# Learning an epitope step by step: a nanobody against a bacterial DUF4242 protein

The target is a DUF4242 domain-containing protein from bacteria; the sequence shown may be one domain of a longer protein. The binder is a nanobody, a single antibody domain that reaches its target through three loops, CDR1 to CDR3.

Target sequence: MSYTRVQVFEVPLSWSETMKMFRKTVEPSLNALKKQKVVSRWSSVQTGDHKGVCSGMVIAEFPNKAAMNKYLKTMAAIRDGIAADTGMQFWIYHGTVKASG

Starting nanobody sequence: QVQLQESGGGLVQAGGSLRLSCVASGRDFSKYRMVWFRQAPGKERKFVAAIGVILIYYAESVKGRFTISRDNAKNTVHLQMNSLKPEDTAVYYCHSENLRTKESYWGKGTQVTVSS

Predicted complex (target, then binder):
Amino acid sequence: MSYTRVQVFEVPLSWSETMKMFRKTVEPSLNALKKQKVVSRWSSVQTGDHKGVCSGMVIAEFPNKAAMNKYLKTMAAIRDGIAADTGMQFWIYHGTVKASG
Amino acid sequence: QVQLQESGGGLVQAGGSLRLSCVASGRDFSKYRMVWFRQAPGKERKFVAAIGVILIYYAESVKGRFTISRDNAKNTVHLQMNSLKPEDTAVYYCHSENLRTKESYWGKGTQVTVSS
Repeated sequence: MSYTRVQVFEVPLSWSETMKMFRKTVEPSLNALKKQKVVSRWSSVQTGDHKGVCSGMVIAEFPNKAAMNKYLKTMAAIRDGIAADTGMQFWIYHGTVKASG
Repeated sequence: QVQLQESGGGLVQAGGSLRLSCVASGRDFSKYRMVWFRQAPGKERKFVAAIGVILIYYAESVKGRFTISRDNAKNTVHLQMNSLKPEDTAVYYCHSENLRTKESYWGKGTQVTVSS
């Protein structure tokens, strides 16, 4: 059964700065994992940009929970480095897909 | 016990080069963002360049002239300053931080003077 993970984030950067960071650090690894079929699809969503704090989410789909766990292991150093370098805060939600359209 | 020590400052003619070093001690700084700031006489301290765990940034005024690098094995950060201008004259400070943990440390600074 497919599996979804949503990372909600806030970061004290503009959206432009946030996207530059994403393109340099996260996107190459996400695309490599998609080519390997570990990630089925992904999207990055802007939800706000207020008073120098950008908010958004990264949504990823996986063939199963084991694929999500491989993604988490691969991305751990990148996530920790981003938090150390920017002060990004994030909240994680994940689960089995029960219905889709 | 954490200590940051800058070196490599001095007097140089415009168009010249200097290489600053910041040696950290008292812990492993490989997981820290390392930053150079500078303060000209009578001015506020200003950002110059940063090298993080994964990110590198430069102030617009130094892009293409300055290069930041790090050697984690020696717990050291370098700032290679080329094509120096009189406007680069300042005390240069090494700063270490982790923005997740809010840890922050400052060096004592090293003087850079660029004569015309």

Residues are numbered sequentially along each chain, not by an antibody scheme. The poses are computed models, and every change in binding is a prediction from a model's score of the interface, with nothing measured at the bench.

The site on the target is mostly helical. Met21 and Thr25 lie on one side, and a run from Ile78 through Thr86 supplies most of the rest, with Gly87, Met88 and Gln89 at the edge. It mixes greasy side chains (Met21, Ile78, Ile82), small residues (Gly81, Ala83, Ala84) and two acids, Asp80 and Asp85. In the starting model, CDR2 covers the greasy part, while CDR3 runs along Ala83 to Thr86. From CDR1, the Arg33 side chain hydrogen-bonds to the backbone of Asp85.

## Step 1: p.Ile54Met and p.Leu55Arg

Both swaps fall in CDR2. Ile54 nestles against the target's Thr25, Ile78, Gly81 and Ile82, and Leu55 rests on Met21 and Asp85. The backbone of each also hydrogen-bonds to Asp85.

Together, the swaps are predicted to diminish binding, and the running best stays as it is. The model gives no reliable placement for either new side chain. One plausible cost is Arg55, which brings a charge to a spot where Leu55 had greasy contact with Met21, but the pair cannot be separated.

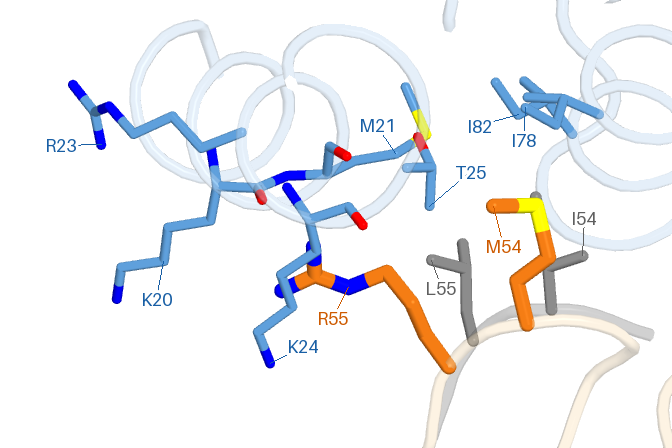
Close-up of p.Ile54Met and p.Leu55Arg laid onto the earlier design's pose, near target residues Met21, Thr25, Ile78 and Ile82; the old side chains are gray, the new ones orange and the target blue. Throughout, dashed lines are the polar contacts of just the one model drawn; the description keeps to bonds found in a majority of the models.

## Step 2: p.Val53Leu and p.Leu99Gln

This step pairs a CDR2 swap with one in CDR3. Val53 sits against the target's Gly81, and its backbone hydrogen-bonds to Asp85. Leu99 lies over Asp85 and Thr86 and shares a backbone-to-backbone hydrogen bond with Ala84.

Predicted affinity decreases, so neither swap is kept. The new contacts cannot be read with confidence. Leu53 is bulkier than valine and may crowd the surface near Gly81, though Gln99 could equally be at fault.

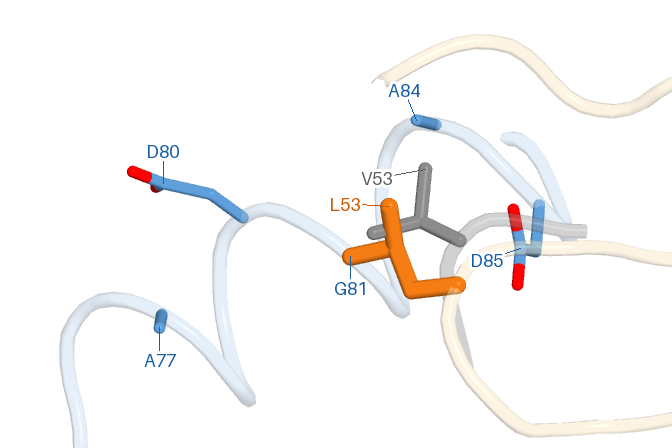
Close-up of p.Val53Leu laid onto the earlier design's pose, with target residues Gly81, Ala84 and Asp85 among those drawn.

## Step 3: p.Asn98Asp, p.Leu99Tyr and p.Arg100His

Three neighbors in CDR3 change at once. Asn98 touches the target's Ala84. Leu99 covers Asp85 and Thr86 and pairs with Ala84 through the backbone, and Arg100 makes the same kind of backbone pairing with Ala83 while resting against it.

Predicted binding is reduced, and the running best is unchanged. None of the three new residues has a dependable modelled position. Asp98 would add negative charge to a site that already holds Asp80 and Asp85, which may be part of the problem; the other two swaps remain possible causes.

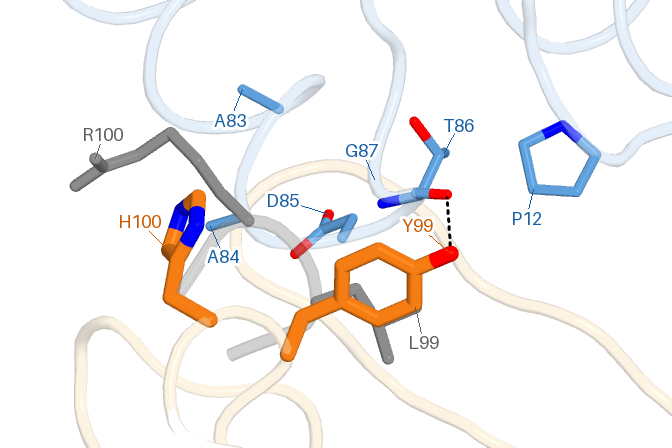
Close-up of p.Leu99Tyr and p.Arg100His, with target residues Ala83, Ala84, Asp85 and Thr86 among those drawn.

## Step 4: p.Leu99Lys

Here Leu99 changes alone. It still lies over the target's Asp85 and Thr86, with its backbone hydrogen-bonded to that of Ala84.

The swap is predicted to boost binding, and Lys99 joins the running best. It keeps every contact leucine had, while Arg33 loses its side-chain hydrogen bond to the backbone of Asp85. The contact list therefore does not explain the gain; a positive charge near Asp85 is a reasonable inference.

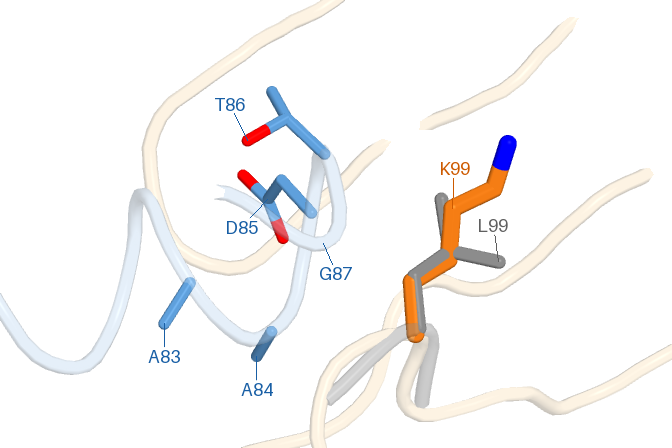
Close-up of p.Leu99Lys, with target residues Ala84, Asp85 and Thr86 among those drawn.

## Step 5: p.Asn98Arg

Asn98, next to the new Lys99, touches the target only at Ala84. The swap replaces a small neutral side chain with a long, positively charged one.

Predicted affinity decreases, and Asn98 stays. The model does not place Arg98 securely. In this background it would join Lys99 and Arg100, making three positive charges in a row, and their mutual repulsion may disfavor the loop.

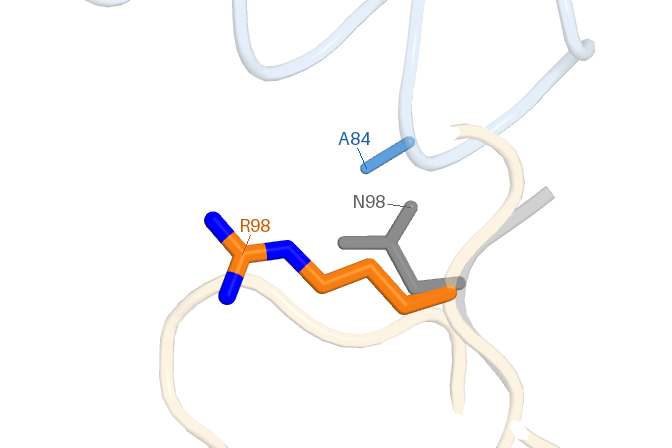
Close-up of p.Asn98Arg laid onto the earlier design's pose, beside target residue Ala84.

## Step 6: p.Leu55Phe, p.Asn98Arg and p.Arg100Asp

Arginine at 98 returns, now with two companions. Leu55 rests on the target's Met21 and Asp85 and hydrogen-bonds to Asp85 through its backbone. Asn98 touches Ala84, and Arg100 pairs with Ala83 through the backbone and lies against it.

Predicted binding is improved by a wide margin, and all three swaps enter the running best. Phe55 keeps leucine's contacts and adds Thr25. Arg98 still touches Ala84 and now forms a salt bridge with Asp80. Asp100 keeps its contacts with Ala83, although it sits close to Asp80, a like charge. The new salt bridge is the likeliest contributor, but the gain belongs to the trio, since Arg98 alone did not help in the previous step.

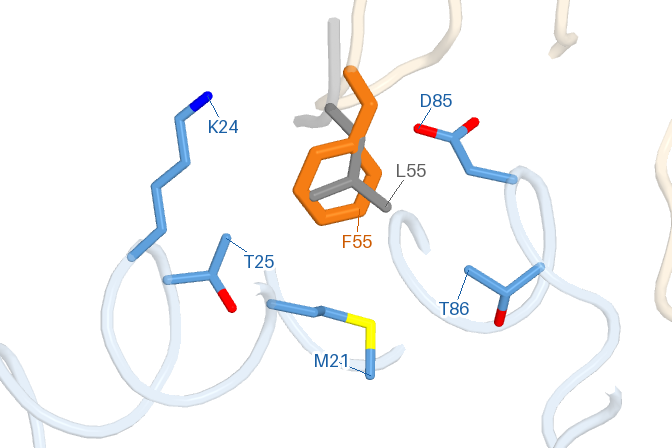
Close-up of p.Leu55Phe, with target residues Met21, Thr25 and Asp85 among those drawn.

## Step 7: p.Arg98Tyr

This single swap tests the new arginine, which bridges to the target's Asp80 and rests on Ala84. Tyrosine is also large, but it is aromatic and uncharged.

Predicted affinity decreases sharply, so Arg98 remains. Tyr98 has no trustworthy modelled contacts. Without a positive charge it cannot form the salt bridge to Asp80, which probably accounts for much of the loss.

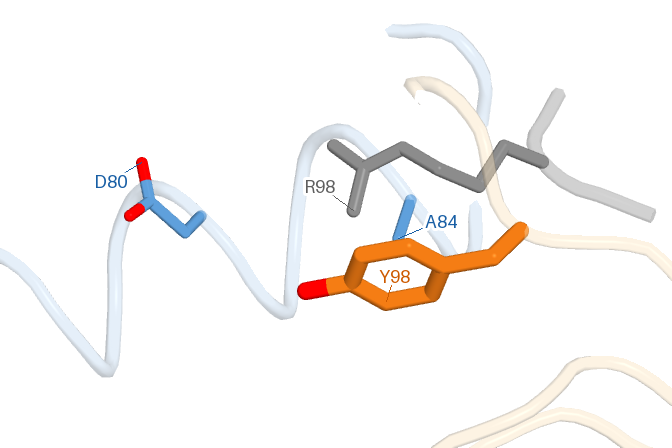
Close-up of p.Arg98Tyr, with target residues Asp80 and Ala84.

## Step 8: p.Arg98Asn and p.Asp100Ala

Both swaps remove charge from CDR3. Arg98 bridges to the target's Asp80 and touches Ala84. Asp100 is uncomfortably near Asp80 but holds Ala83 through contact and a backbone hydrogen bond.

The pair is predicted to diminish binding strongly, and the running best keeps both charged residues. Asn98 still touches Ala84, and Ala100 retains both links to Ala83. The salt bridge is gone, and Ile54 in CDR2 loses its contact with Ile78. Relieving the like-charge clash evidently does not make up for the change, and the lost salt bridge is the probable main cost.

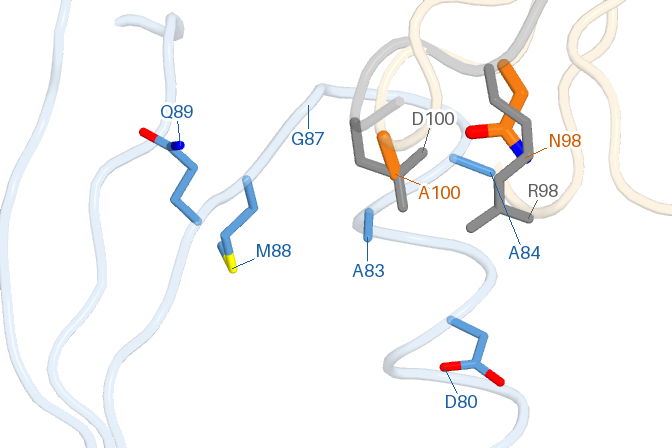
Close-up of p.Arg98Asn and p.Asp100Ala, with target residues Asp80, Ala83 and Ala84 among those drawn.

## Step 9: p.Gly52Leu, p.Ile54Val and p.Arg98Gln

Two CDR2 swaps join one in CDR3. Gly52 only grazes the target's Asp85. Ile54 now lies against Ile78, Gly81 and Ile82, with its backbone hydrogen-bonded to Asp85, and Arg98 bridges to Asp80 and touches Ala84.

Predicted binding is greatly reduced, and none of the swaps is retained. All three new residues lack a reliable placement. Gln98 is polar but neutral, so losing the charge pairing with Asp80 is a likely factor, with the CDR2 swaps as possible contributors.

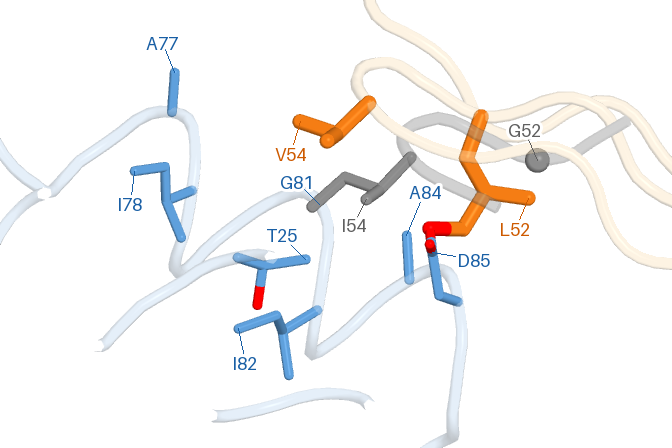
Close-up of p.Gly52Leu and p.Ile54Val, with target residues Ile78, Gly81, Ile82 and Asp85 among those drawn.

## Step 10: p.Arg33Tyr and p.Ile54Val

Valine at 54 appears again, this time with a CDR1 swap. Arg33 has only slight contact with the target's Asp85 in the running best. Ile54 fills in against Ile78, Gly81 and Ile82 and hydrogen-bonds to Asp85 through its backbone.

The two swaps bring a large predicted drop in binding, and both are set aside. Neither new side chain is modelled with confidence. Valine is smaller than isoleucine and may cover the greasy patch less well, but the loss of Arg33 could matter as much.

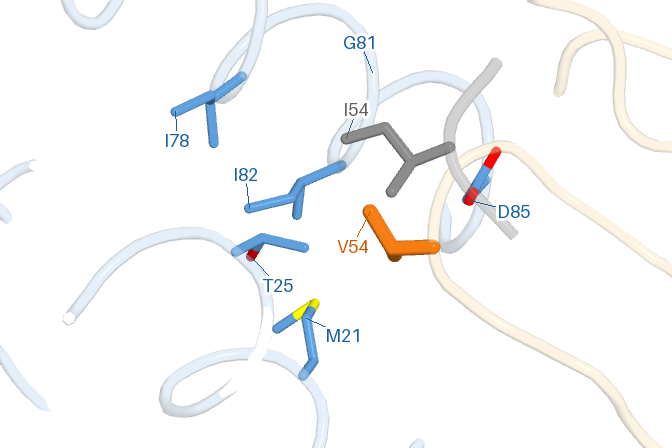
Close-up of p.Ile54Val, with target residues Thr25, Ile78, Gly81 and Ile82 among those drawn.

## Step 11: p.Phe55Leu

This swap restores the original leucine in CDR2 while leaving the rest of the running best intact. Phe55 rests on the target's Met21, Thr25 and Asp85, and its backbone hydrogen-bonds to Asp85.

Predicted affinity is essentially unchanged, and Phe55 stays in the running best. Leu55 gives up Thr25 but keeps the other contacts. Both side chains are hydrophobic and cover Met21, which probably makes them interchangeable here.

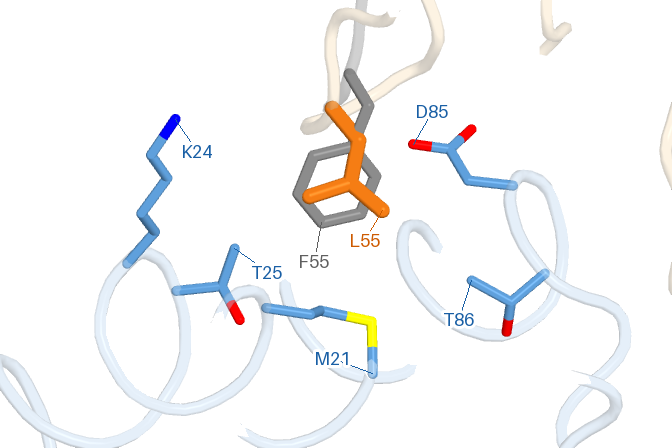
Close-up of p.Phe55Leu, with target residues Met21, Thr25 and Asp85 among those drawn.

## Step 12: p.Arg33Lys, p.Val53Thr and p.Arg98Leu

Each CDR contributes one swap. Arg33 lightly touches the target's Asp85. Val53 sits on Gly81 with a backbone hydrogen bond to Asp85, and Arg98 holds Asp80 by its salt bridge and rests on Ala84.

Predicted binding falls steeply, and the running best is left alone. The model offers no secure contacts for the replacements. Leu98 cannot pair with the charge on Asp80, a likely reason for at least part of the loss; the milder swaps at 33 and 53 cannot be judged separately.

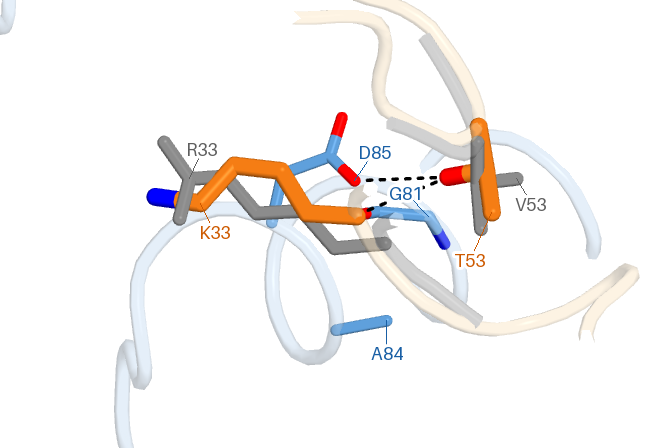
Close-up of p.Arg33Lys and p.Val53Thr, with target residues Gly81, Ala84 and Asp85.

## Step 13: p.Arg33Asp, p.Gly52Asn and p.Ile54Leu

Arg33 and Gly52 both make marginal contact with the target's Asp85. Ile54 packs among Ile78, Gly81 and Ile82 and hydrogen-bonds to Asp85 through its backbone.

This combination is predicted to diminish binding severely, so all three original residues remain. Their replacements have no dependable positions. Asp33 puts a negative charge where a positive one faced Asp85, and repulsion is a plausible contributor alongside the two CDR2 swaps.

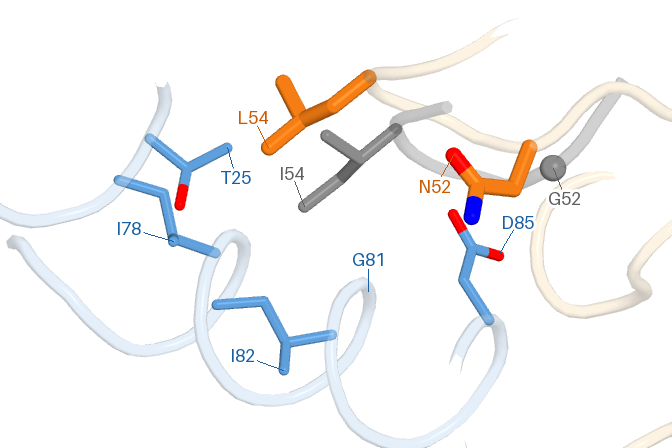
Close-up of p.Gly52Asn and p.Ile54Leu laid onto the earlier design's pose, with target residues Ile78, Gly81, Ile82 and Asp85 among those drawn.

## Step 14: p.Phe29Ile and p.Tyr57Asp

These swaps lie in CDR1 and CDR2, away from the main contacts. Neither Phe29 nor Tyr57 has a steady contact with the target.

Predicted binding is improved, and both swaps enter the running best. Ile29 and Asp57 make no steady target contact either, so the interface does not explain the gain. Nor can it be assigned to one swap over the other.

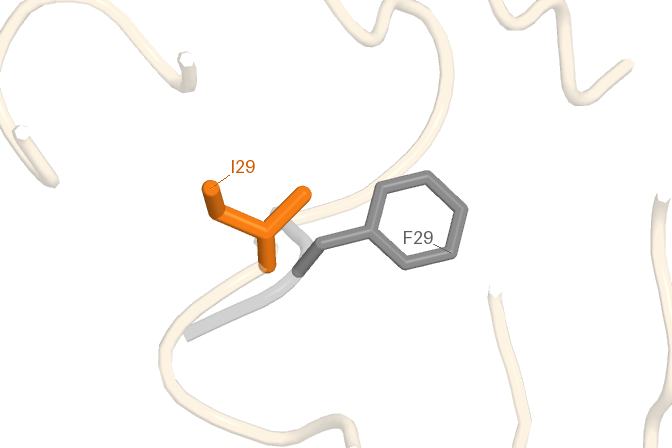
Close-up of p.Phe29Ile, with no target residue close enough to be drawn.

## Step 15: p.Lys99Asp

A single swap reverses the charge at 99. Lys99 lies over the target's Asp85 and Thr86, and its backbone hydrogen-bonds to that of Ala84.

Predicted affinity decreases by a large amount, and Lys99 stays. Asp99 has no reliable modelled pose. Negative charge brought near Asp85 should be repelled, which agrees with the earlier benefit of lysine.

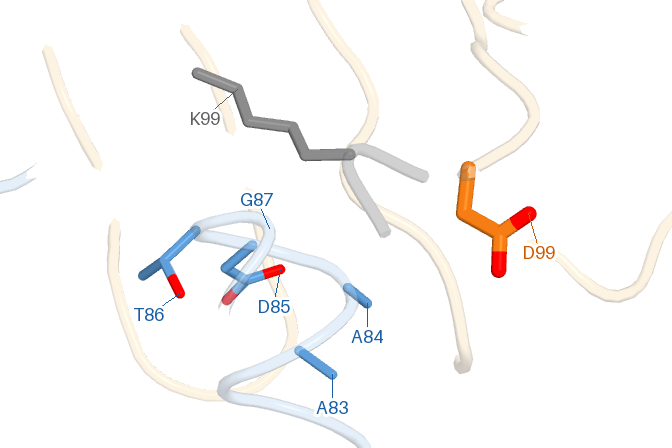
Close-up of p.Lys99Asp laid onto the earlier design's pose, with target residues Ala84, Asp85 and Thr86 among those drawn.

## Step 16: p.Gly52Asp and p.Phe55Leu

Leucine at 55 is tried again, now with an acid at 52. Gly52 just brushes the target's Asp85, while Phe55 covers Met21, Thr25 and Asp85 and hydrogen-bonds to Asp85 through its backbone.

The pair is predicted to weaken binding greatly, and neither swap is adopted. The new contacts are not resolved with confidence. Because Leu55 alone made no difference in step 11, suspicion falls on Asp52, whose charge would oppose Asp85, though the background has since changed slightly.

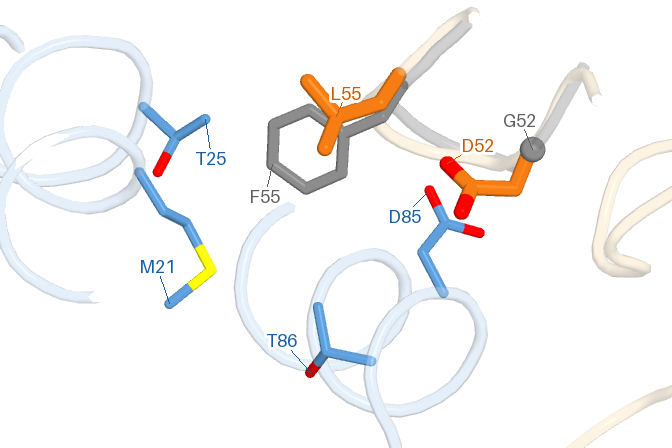
Close-up of p.Gly52Asp and p.Phe55Leu laid onto the earlier design's pose, with target residues Met21, Thr25 and Asp85 among those drawn.

## Step 17: p.Ile54Pro, p.Arg98His and p.Asp100Ile

Ile54 contacts the target's Ile78, Gly81 and Ile82 and hydrogen-bonds to Asp85 through its backbone. Arg98 bridges to Asp80 and touches Ala84. Asp100 pairs with Ala83 through the backbone and lies against it, close to Asp80.

Predicted binding is again much reduced, and the running best stands. No replacement has a trustworthy placement. Histidine is usually mostly neutral near physiological pH, so a weaker pairing with Asp80 is one likely cost, but three simultaneous changes prevent a firm assignment.

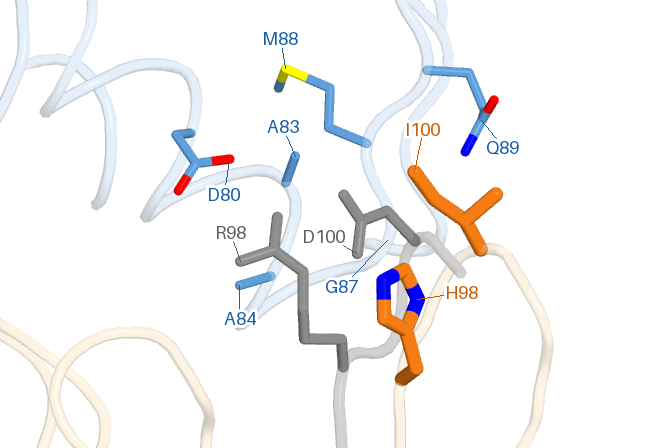
Close-up of p.Arg98His and p.Asp100Ile laid onto the earlier design's pose, with target residues Asp80, Ala83 and Ala84 among those drawn.

## The best design and what this target wants

The overall best is the design reached in step 14, with predicted binding far better than the start. It carries Ile29, Phe55, Asp57, Arg98, Lys99 and Asp100.

Final nanobody sequence: QVQLQESGGGLVQAGGSLRLSCVASGRDISKYRMVWFRQAPGKERKFVAAIGVIFIDYAESVKGRFTISRDNAKNTVHLQMNSLKPEDTAVYYCHSERKDTKESYWGKGTQVTVSS

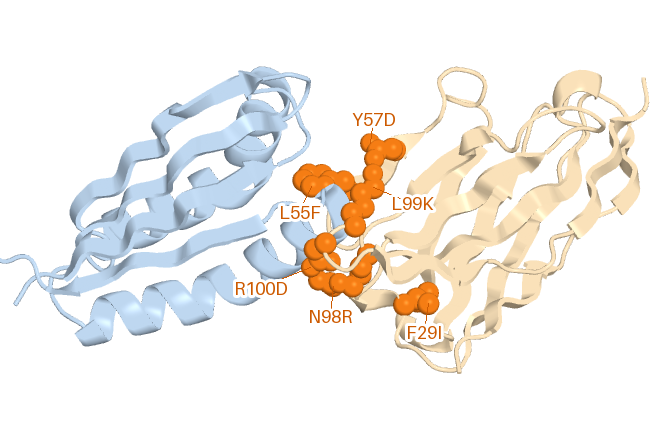
The whole final complex, with the target pale blue, the binder pale orange and the side chains that differ from the start shown as orange spheres.

The predictions favor a binder that joins a greasy CDR2 to a positively charged stretch of CDR3. Position 98 is the clearest case: once Asp100 and Phe55 are in place, arginine bridges to the target's Asp80, and every replacement tried there is predicted to be much worse, tyrosine even on its own. Yet arginine at 98 did not help beside Arg100, so the neighboring charges deserve as much attention as the contact itself. Asp100 belongs to the successful combination, but its own value is unproven because it was never changed alone.

At 99, lysine is favored over leucine and strongly over aspartate, in keeping with the nearby Asp85. At 55, a hydrophobic side chain suits the surface around Met21, with leucine and phenylalanine about equal. Isoleucine at 54 and valine at 53 cover the greasy and small residues between Ile78 and Ile82. Their replacements all came with other swaps, so keeping them is a cautious choice. The same caution applies to Arg33 and Gly52, which lie near Asp85.

The main thing to avoid is added negative charge facing Asp85, shown most directly at 99 and suspected at 33 and 52. Finally, the gain from Ile29 and Asp57 is a reminder that swaps away from the interface can shift a prediction for reasons the contacts do not reveal.